The target was a transposase IS200-like domain-containing protein from Gammaproteobacteria.

Target sequence: MKISRNATRPQHIYCDNTAYFITAATWQHRRILNNTIKTELIKLLQEVFAEYKWSLNAWVILDNHYHVLCQSKKGKDLSKIINKVHNLSAQSIATPLPTKEKVWYNYWDYCPRDKKDYNIRLCYLLNNPVKHGYVSDLHDWPWSSFHELYKTTGREALQKKFKEYSDYRSLELAEDA

Starting minibinder sequence: MLRILEDKNNNLYIIFFNDDGFIQYYVPFQVDDDEDDTLEEVLAVVFDGIREDGIRPSRRDRRAIRRFFRRRLGV

Computed backbone of the complex, before any changes:
Amino acid sequence: MKISRNATRPQHIYCDNTAYFITAATWQHRRILNNTIKTELIKLLQEVFAEYKWSLNAWVILDNHYHVLCQSKKGKDLSKIINKVHNLSAQSIATPLPTKEKVWYNYWDYCPRDKKDYNIRLCYLLNNPVKHGYVSDLHDWPWSSFHELYKTTGREALQKKFKEYSDYRSLELAEDA
Amino acid sequence: MLRILEDKNNNLYIIFFNDDGFIQYYVPFQVDDDEDDTLEEVLAVVFDGIREDGIRPSRRDRRAIRRFFRRRLGV
């Protein structure tokens, strides 16, 4: 064995039993995820993550990308999960298009460094429809796990979380077009 | 807490976890099994890489790293 520093950091890390923040974008950031596709994509995310025993903790679907916050089981399954979600959803998305162009471009993963970082990413994810100007109130965006969290924890607890982890406002992700 | 992970693409990661199970830091390396360095040559690269990233491993971490590479090299 010879070992060297990896001067180019790998695109993905495959770690077991840890938190992941994942972003995926459509080809050229095209706004092709209509309301029916968003609803289908939520179901696919839930089903495929459960199949691989990954916990899907939060999600939001926009017109040209999505974010998920999850807990890995076997980190080596990361690409299998994402590829399966994208392959199954691409058939539905591509069928009504006049050409058989690419649907999905790529995905990016990040492992939050601590509970604070995790919650900053959670707040960023939940606020994403407001950040991108789709709505002014998170209640008005149906394709988000915000609604389930609101039901289970309540208004005051969520407001406190957004105040406590307010650094989500200054988080800049290049992959988040 | 520390884990050492090798993937199918010949990447090796020294991964430092906090008490809550989050990845606090990681240091990526590339492995070439077609060449053979000594244990001490391998460890010098590994510990230099950890120091370059500003990480100060504990005595327990250093022993765990040495134990892993000794086993991995079969020495």

Every structure described here, and every gain, loss or lack of change in binding, was computed rather than measured.

The first candidate carried the binder mutations D20N and V42L. D20, in a loop, had formed a salt bridge with target K115, while V42, in the first helix, had rested against target I3. Predicted binding was greatly reduced, and the starting sequence remained the working design. The complex could not be modelled with confidence, so the cause was uncertain. Asparagine gives up the negative charge, and leucine may have been too large for the space beside I3.

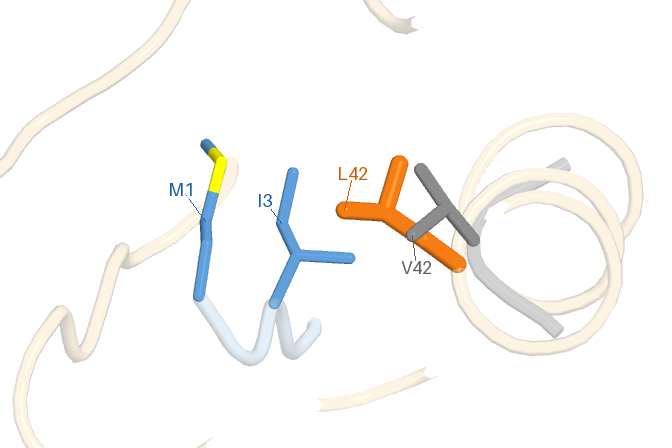
V42L is shown near target M1 and I3, with the old side chain in gray, the new one in orange and target residues in blue. In every panel, a dashed line is a polar contact in that particular model; the text follows the consensus of the predictions, so the two can differ.

Next came L5V and Q30L. Binder L5, on the first strand, had only grazed target Y14 and C15, and Q30, on the third strand, had made a backbone hydrogen bond with target S4. The pair was predicted to boost binding and became part of the working design. V5 still brushed Y14, while L30 kept the backbone bond and added contact with target N6. Elsewhere, binder Y13 gained a hydrogen bond to the backbone of target Y14, and binder I15 met target C15. Valine suits a strand and leucine may have covered N6 better, but their contributions could not be separated.

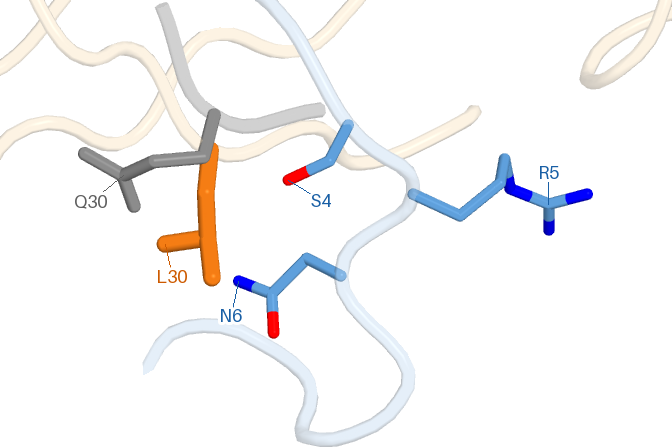
Q30L is shown with target S4, R5 and N6.

N18P, E35N and E52K were tried together. Binder N18 had hydrogen-bonded to the backbone of target R113, E35 had paired its backbone with target M1 and K2, and E52 had formed a salt bridge with target R5. Predicted affinity fell sharply, and the candidate was dropped. No reliable pose emerged. Lysine would bring a like charge toward R5, and proline cannot donate a hydrogen bond, but these were only plausible explanations.

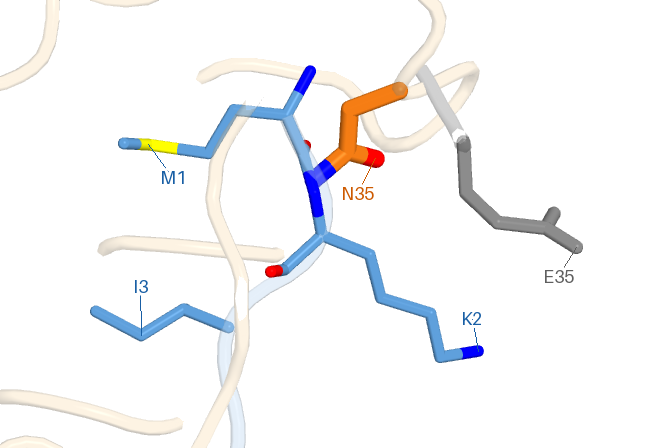
E35N is shown near target M1, K2 and I3, with the variant laid onto the earlier design's pose.

P28M changed a third-strand proline that had touched target N6 and P10 and made a backbone hydrogen bond with N6. It was predicted to be very damaging and was not kept. Methionine preserved those contacts and also reached target T8, and binder V27 met target R5. However, binder Y13 lost its hold on target I13 and Y14, and binder L30 separated from N6. The compact, rigid proline probably helped position its neighbors, something a longer, flexible side chain did less well.

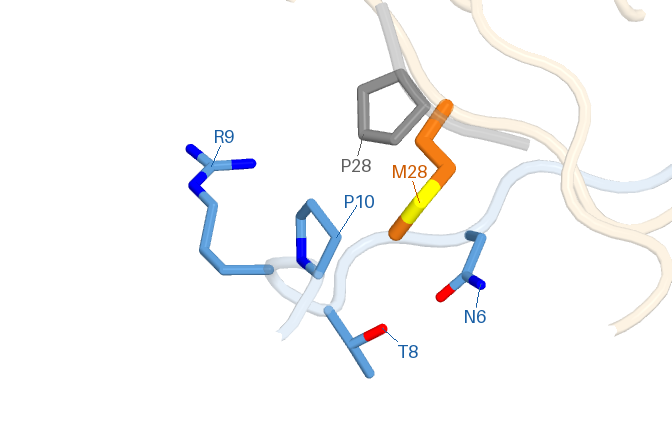
P28M is shown with target N6, T8, R9 and P10.

The following candidate combined R3Q, D20E and D32S. In the working design, binder R3 had a salt bridge with target D16, D20 no longer had a steady partner, and D32 shared a backbone hydrogen bond with target K2. Predicted binding was improved, and all three mutations were carried forward. Q3 lay against D16 and hydrogen-bonded to its backbone, E20 just reached target K115, and S32 kept the bond to K2. Binder V5 also settled against target Y14, although binder P28 left target P10. A neutral amide may have fitted D16 better than arginine did, but no mutation was tested alone.

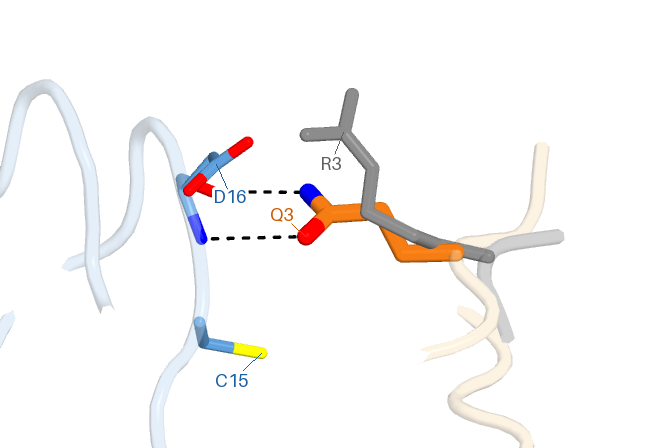
R3Q is shown with target C15 and D16.

Q3R and S32D then restored two original residues, alongside Y13F. Binder Q3 had engaged target D16, and S32 the backbone of target K2. Y13, on the second strand, had covered target P10 and I13 and hydrogen-bonded to the backbone of target Y14. Predicted affinity was lower, so the working design stood. R3 made only glancing contact with D16, while D32 retained the backbone bond. F13 kept the nonpolar contacts but, lacking a hydroxyl, lost the bond to Y14. The weaker polar contacts at positions 3 and 13 may have outweighed some new packing elsewhere.

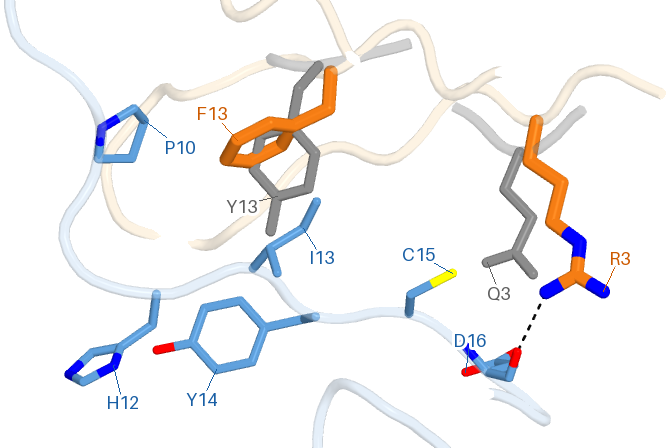
Y13F and Q3R are shown with target P10, H12, I13, Y14, C15 and D16.

E35H and V46H introduced histidines near the target's N-terminus. Binder E35 had made backbone hydrogen bonds with target M1 and K2 and a salt bridge with K2, while V46, in the first helix, had touched target I3. The pair was predicted to diminish binding severely and was discarded. No dependable structure of the complex was obtained. Losing the acid beside K2 could have contributed, as could placing a bulky polar ring against the hydrophobic I3.

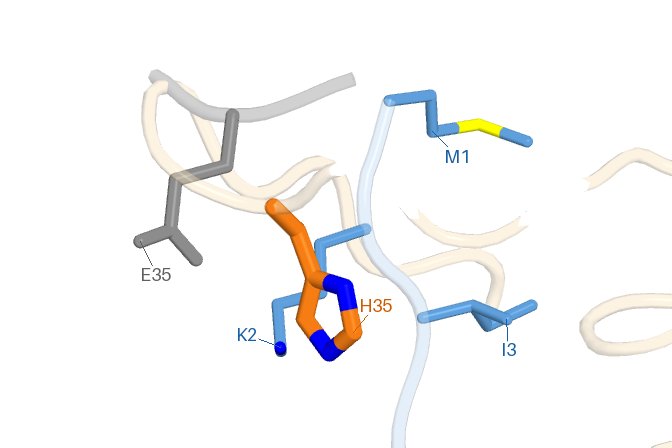
E35H is shown near target M1, K2 and I3, with the variant laid onto the earlier design's pose.

Another candidate changed three loop residues through F22L, E35M and D37R. Binder F22 had nestled among target A19, P112, R113, D114, K115 and Y118. E35 and D37 had both held the backbone of target M1 and lain against K2. Predicted binding was reduced, and none was adopted. L22 reached only R113 and D114, M35 kept only its bond to M1, and R37 scarcely met M1 or K2. Although binder E20 gained contact with K115, leucine apparently filled less of the site than the aromatic ring had, and removing the acids near K2 may have added to the loss.

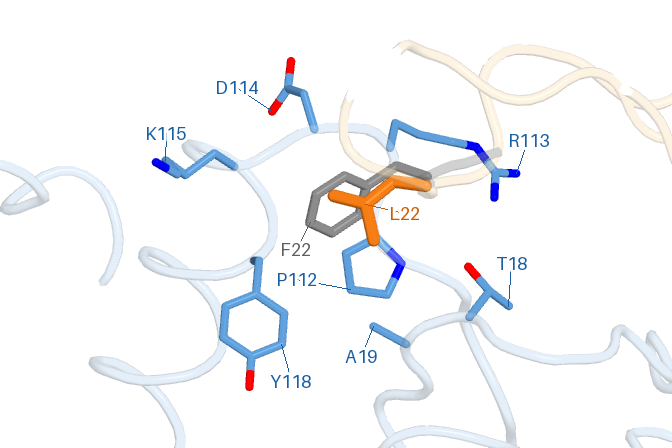
F22L is shown with target T18, A19, P112, R113, D114, K115 and Y118.

V5A and F69S each shortened a side chain. Binder V5 had touched target Y14, and F69, in the second helix, had lain against target M1 and I3. Predicted affinity was far lower, and the working design was retained. S69 had no steady target contact, and A5 now touched target I13. The first strand also took up a different pairing, with binder E6 and K8 bonding to the backbone of target Y14 and H12. This suggested a rearranged interface, together with lost hydrophobic cover for M1 and I3.

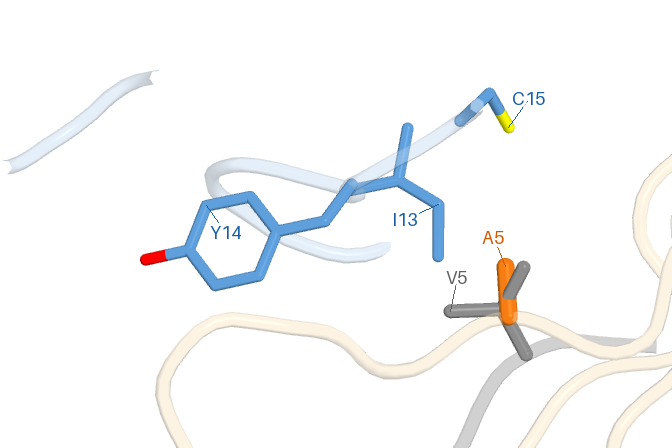
V5A is shown with target I13, Y14 and C15.

P28M was then tried in the current working design, where the proline touched target N6 and bonded to its backbone. The mutation was predicted to be damaging, though less so than before, and was set aside. Methionine again reached target T8 and P10, and binder Y13 again lost its contacts with target I13 and Y14. Seeing this in both backgrounds supported the inference that extra contact at position 28 came at the expense of Y13.

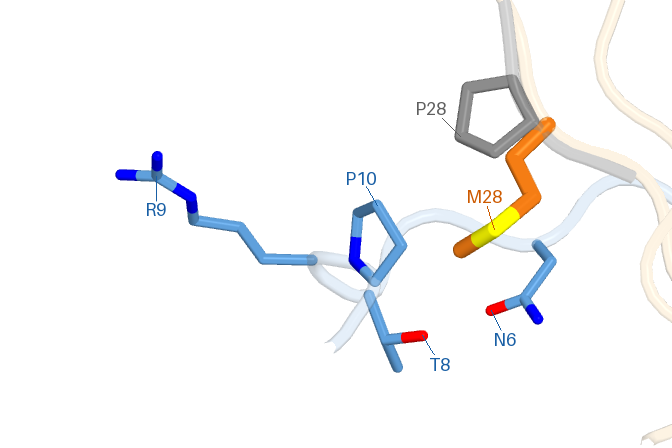
P28M is shown in this later background with target N6, T8, R9 and P10.

I23V and D36S altered two loop positions. Binder I23 had contacted target C15, C111 and R113, and D36 had hydrogen-bonded to the backbone of target M1. Predicted binding was essentially unchanged, and the working design stayed as it was. V23 touched only C111, while S36 kept the bond to M1. The full reach of isoleucine and the charge of aspartate both seemed dispensable, at least in this combination.

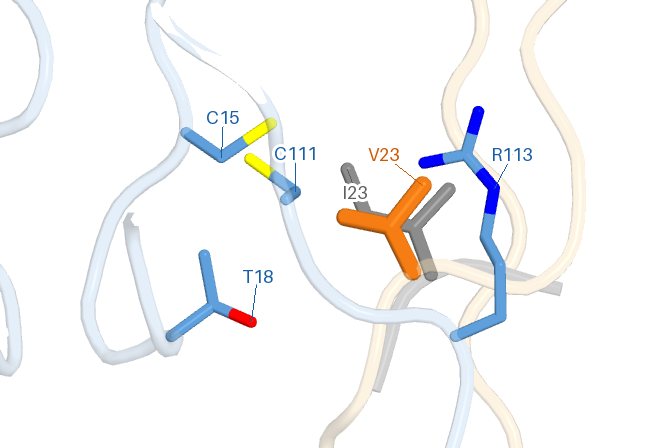
I23V is shown with target C15, T18, C111 and R113.

F29Y added a hydroxyl to a third-strand ring that had lain along target I3, S4 and R5. It was predicted to be tolerated, with no clear gain, and was not carried forward. Tyrosine touched the same residues, and binder E20 picked up contact with target K115. The ring probably did the useful work, with the hydroxyl accommodated but adding little.

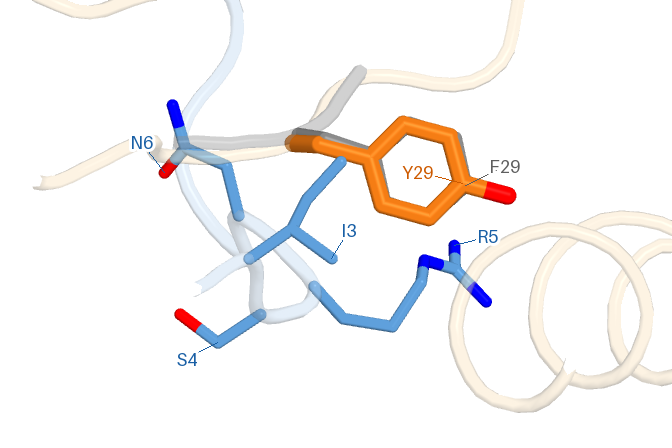
F29Y is shown with target I3, S4, R5 and N6.

Y13K, F29N and F69Y changed three aromatic residues at once. Binder Y13 had engaged target P10, I13 and Y14, F29 had spanned target I3 to R5, and F69 had covered target M1 and I3. Predicted affinity fell steeply, and the candidate was rejected. Its pose was too uncertain for contacts to be assigned. Replacing rings with charged or small polar side chains probably removed important packing, though the share of each mutation was unknown.

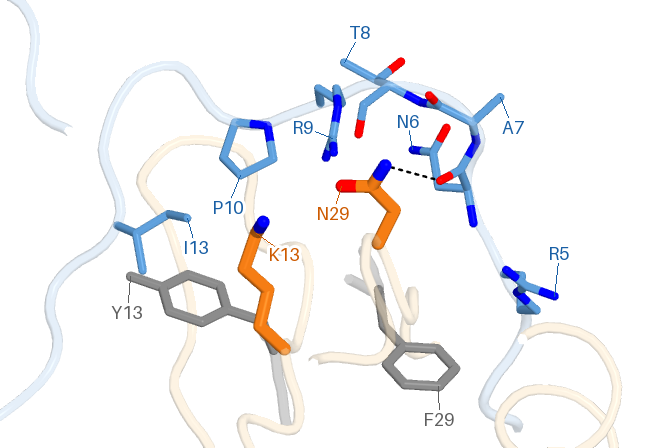
F29N and Y13K are shown near target R5, N6, T8, R9, P10 and I13.

Y26F removed the hydroxyl from a third-strand residue that had touched target R9, P10 and I13. Predicted affinity rose, and the mutation joined the working design. F26 stayed against P10 and I13 and no longer touched R9. With no new contact gained, the contacts alone did not explain the result. A wholly nonpolar ring may simply have suited the proline and isoleucine surface better.

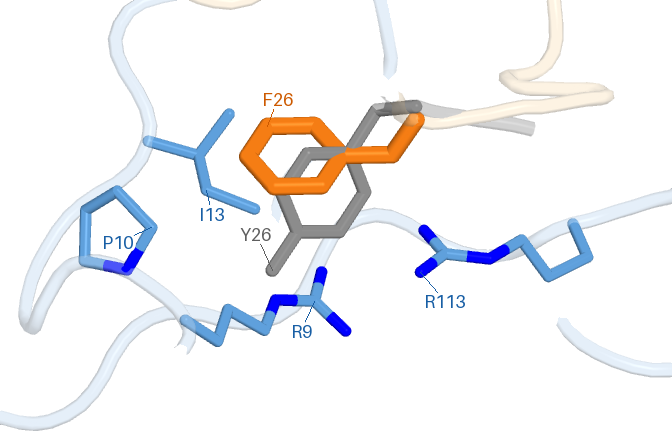
Y26F is shown with target R9, P10, I13 and R113.

Y13M was next paired with D37R. Binder Y13 had held target P10, I13 and Y14, and D37 had made a backbone hydrogen bond with target M1. The pair was predicted to diminish binding and was left out. M13 retained only P10. R37 kept the backbone bond and touched M1 and K2, but brought its positive charge close to that of K2. Either this repulsion or the loss of tyrosine's ring and hydroxyl could have been responsible.

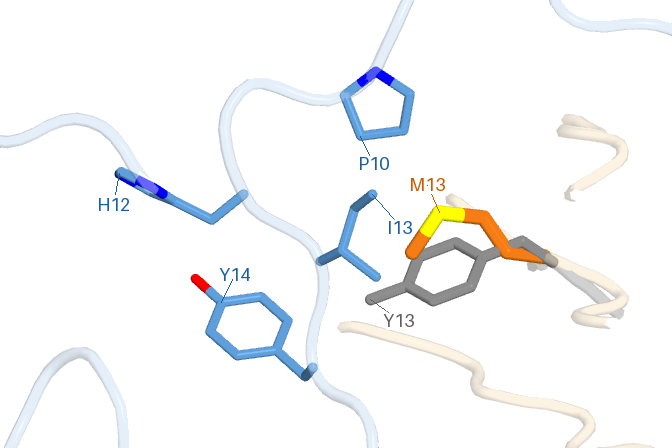
Y13M is shown with target P10, H12, I13 and Y14.

V31Y and V46F enlarged two valines. Binder V31, on the third strand, had touched target M1 and I3, and V46 had touched I3 from the first helix. Predicted binding was much reduced, and both valines were kept. Y31 contacted only M1, while F46 still met I3. Farther away, binder D7 lost target Y14, and binder N11 lost target N6 and P10. The rings may have overfilled the space around I3 and shifted the target along the interface.

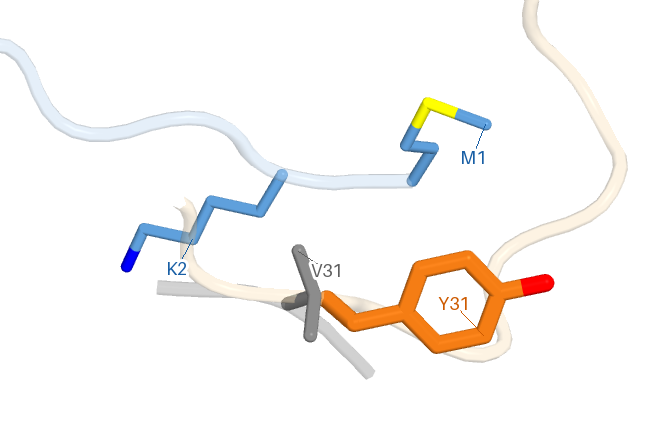
V31Y is shown with target M1 and K2, with the old binder laid onto the new pose.

A further candidate carried E6F, I23M and E35Q. Binder E6 had only skimmed target K76, I23 had contacted target C15, C111 and R113, and E35 had bonded to the backbone of target M1 and K2. The combination was predicted to be damaging and was not adopted. F6 made little more than a brush with M1, M23 lost C15, and Q35 lost the backbone bond to K2. Binder Y13 also let go of target I13 and Y14. Since V23 had lost C15 without apparent cost, the changes at K2 and around Y13 seemed the likelier causes.

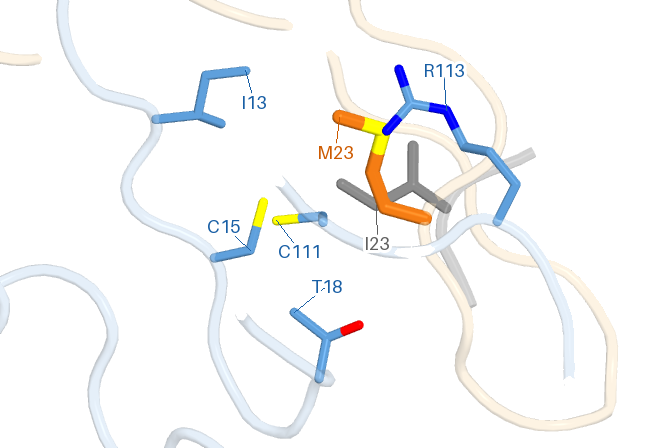
I23M is shown with target I13, C15, T18, C111 and R113.

I23P, F26Y and L30R were also tested together. Binder I23 had touched target C15, C111 and R113, F26 had covered target P10 and I13, and L30 had bonded to target S4 and lain against N6. Predicted affinity was lower, leaving the working design unchanged. R30 kept the contacts of leucine, and Y26 hydrogen-bonded to target R9 but lost P10. P23 touched target T18 and C111, while nearby binder N18 and G21 lost their hydrogen bonds to target R113 and T18. Proline may have distorted this loop, and tyrosine at position 26 had already compared unfavorably with phenylalanine.

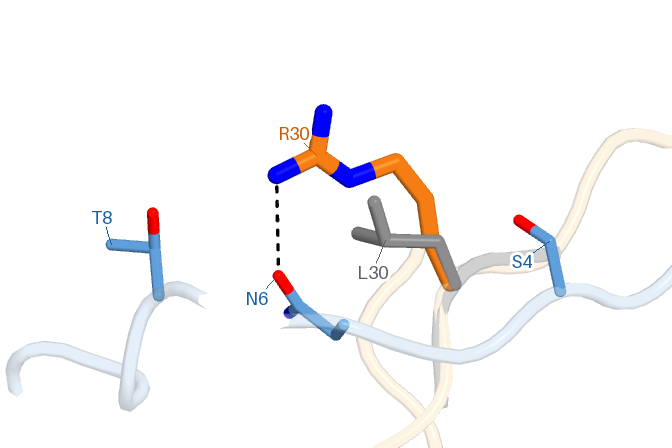
L30R is shown with target S4, N6 and T8.

The best design overall was the one reached with Y26F, which also carried R3Q, L5V, D20E, Q30L and D32S. Its predicted binding was greatly improved over the start, and its interface was modelled with confidence.

Final minibinder sequence: MLQIVEDKNNNLYIIFFNDEGFIQYFVPFLVSDDEDDTLEEVLAVVFDGIREDGIRPSRRDRRAIRRFFRRRLGV

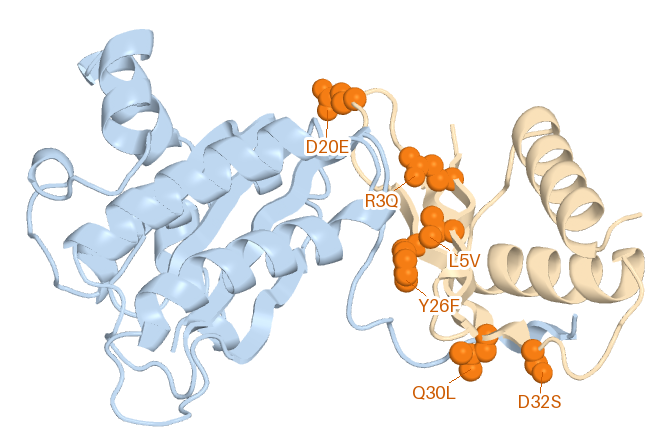
The whole final complex is shown with the target in pale blue, the binder in pale orange and the side chains that differ from the start as orange spheres.

The predictions favored a binder that paired its backbone with the target's N-terminal stretch, through positions 28, 30, 32, 35 and 37, and enclosed target M1 and I3 in hydrophobic side chains. That enclosure used valines at binder positions 31, 42, 45 and 46, F69, and phenylalanine or tyrosine at 29. Around target P10, I13 and Y14, they favored tyrosine at binder position 13, phenylalanine at 26 and proline at 28, where the last two preferences rested on single mutations. Binder F22 filled the site formed by target P112 to K115 and Y118, while Q3 met target D16, and binder E35, E52 and D53 placed acids near target K2 and R5. Valine at 23 and serine at 36 were tolerated together.

The predictions argued against methionine at binder position 28. With less certainty, because the mutations came in groups, they also disfavored larger residues at 31, 42 and 46, loss of the rings at 13, 22, 29 and 69, positive charges facing target K2 or R5, and proline in the binder loop from 18 to 23.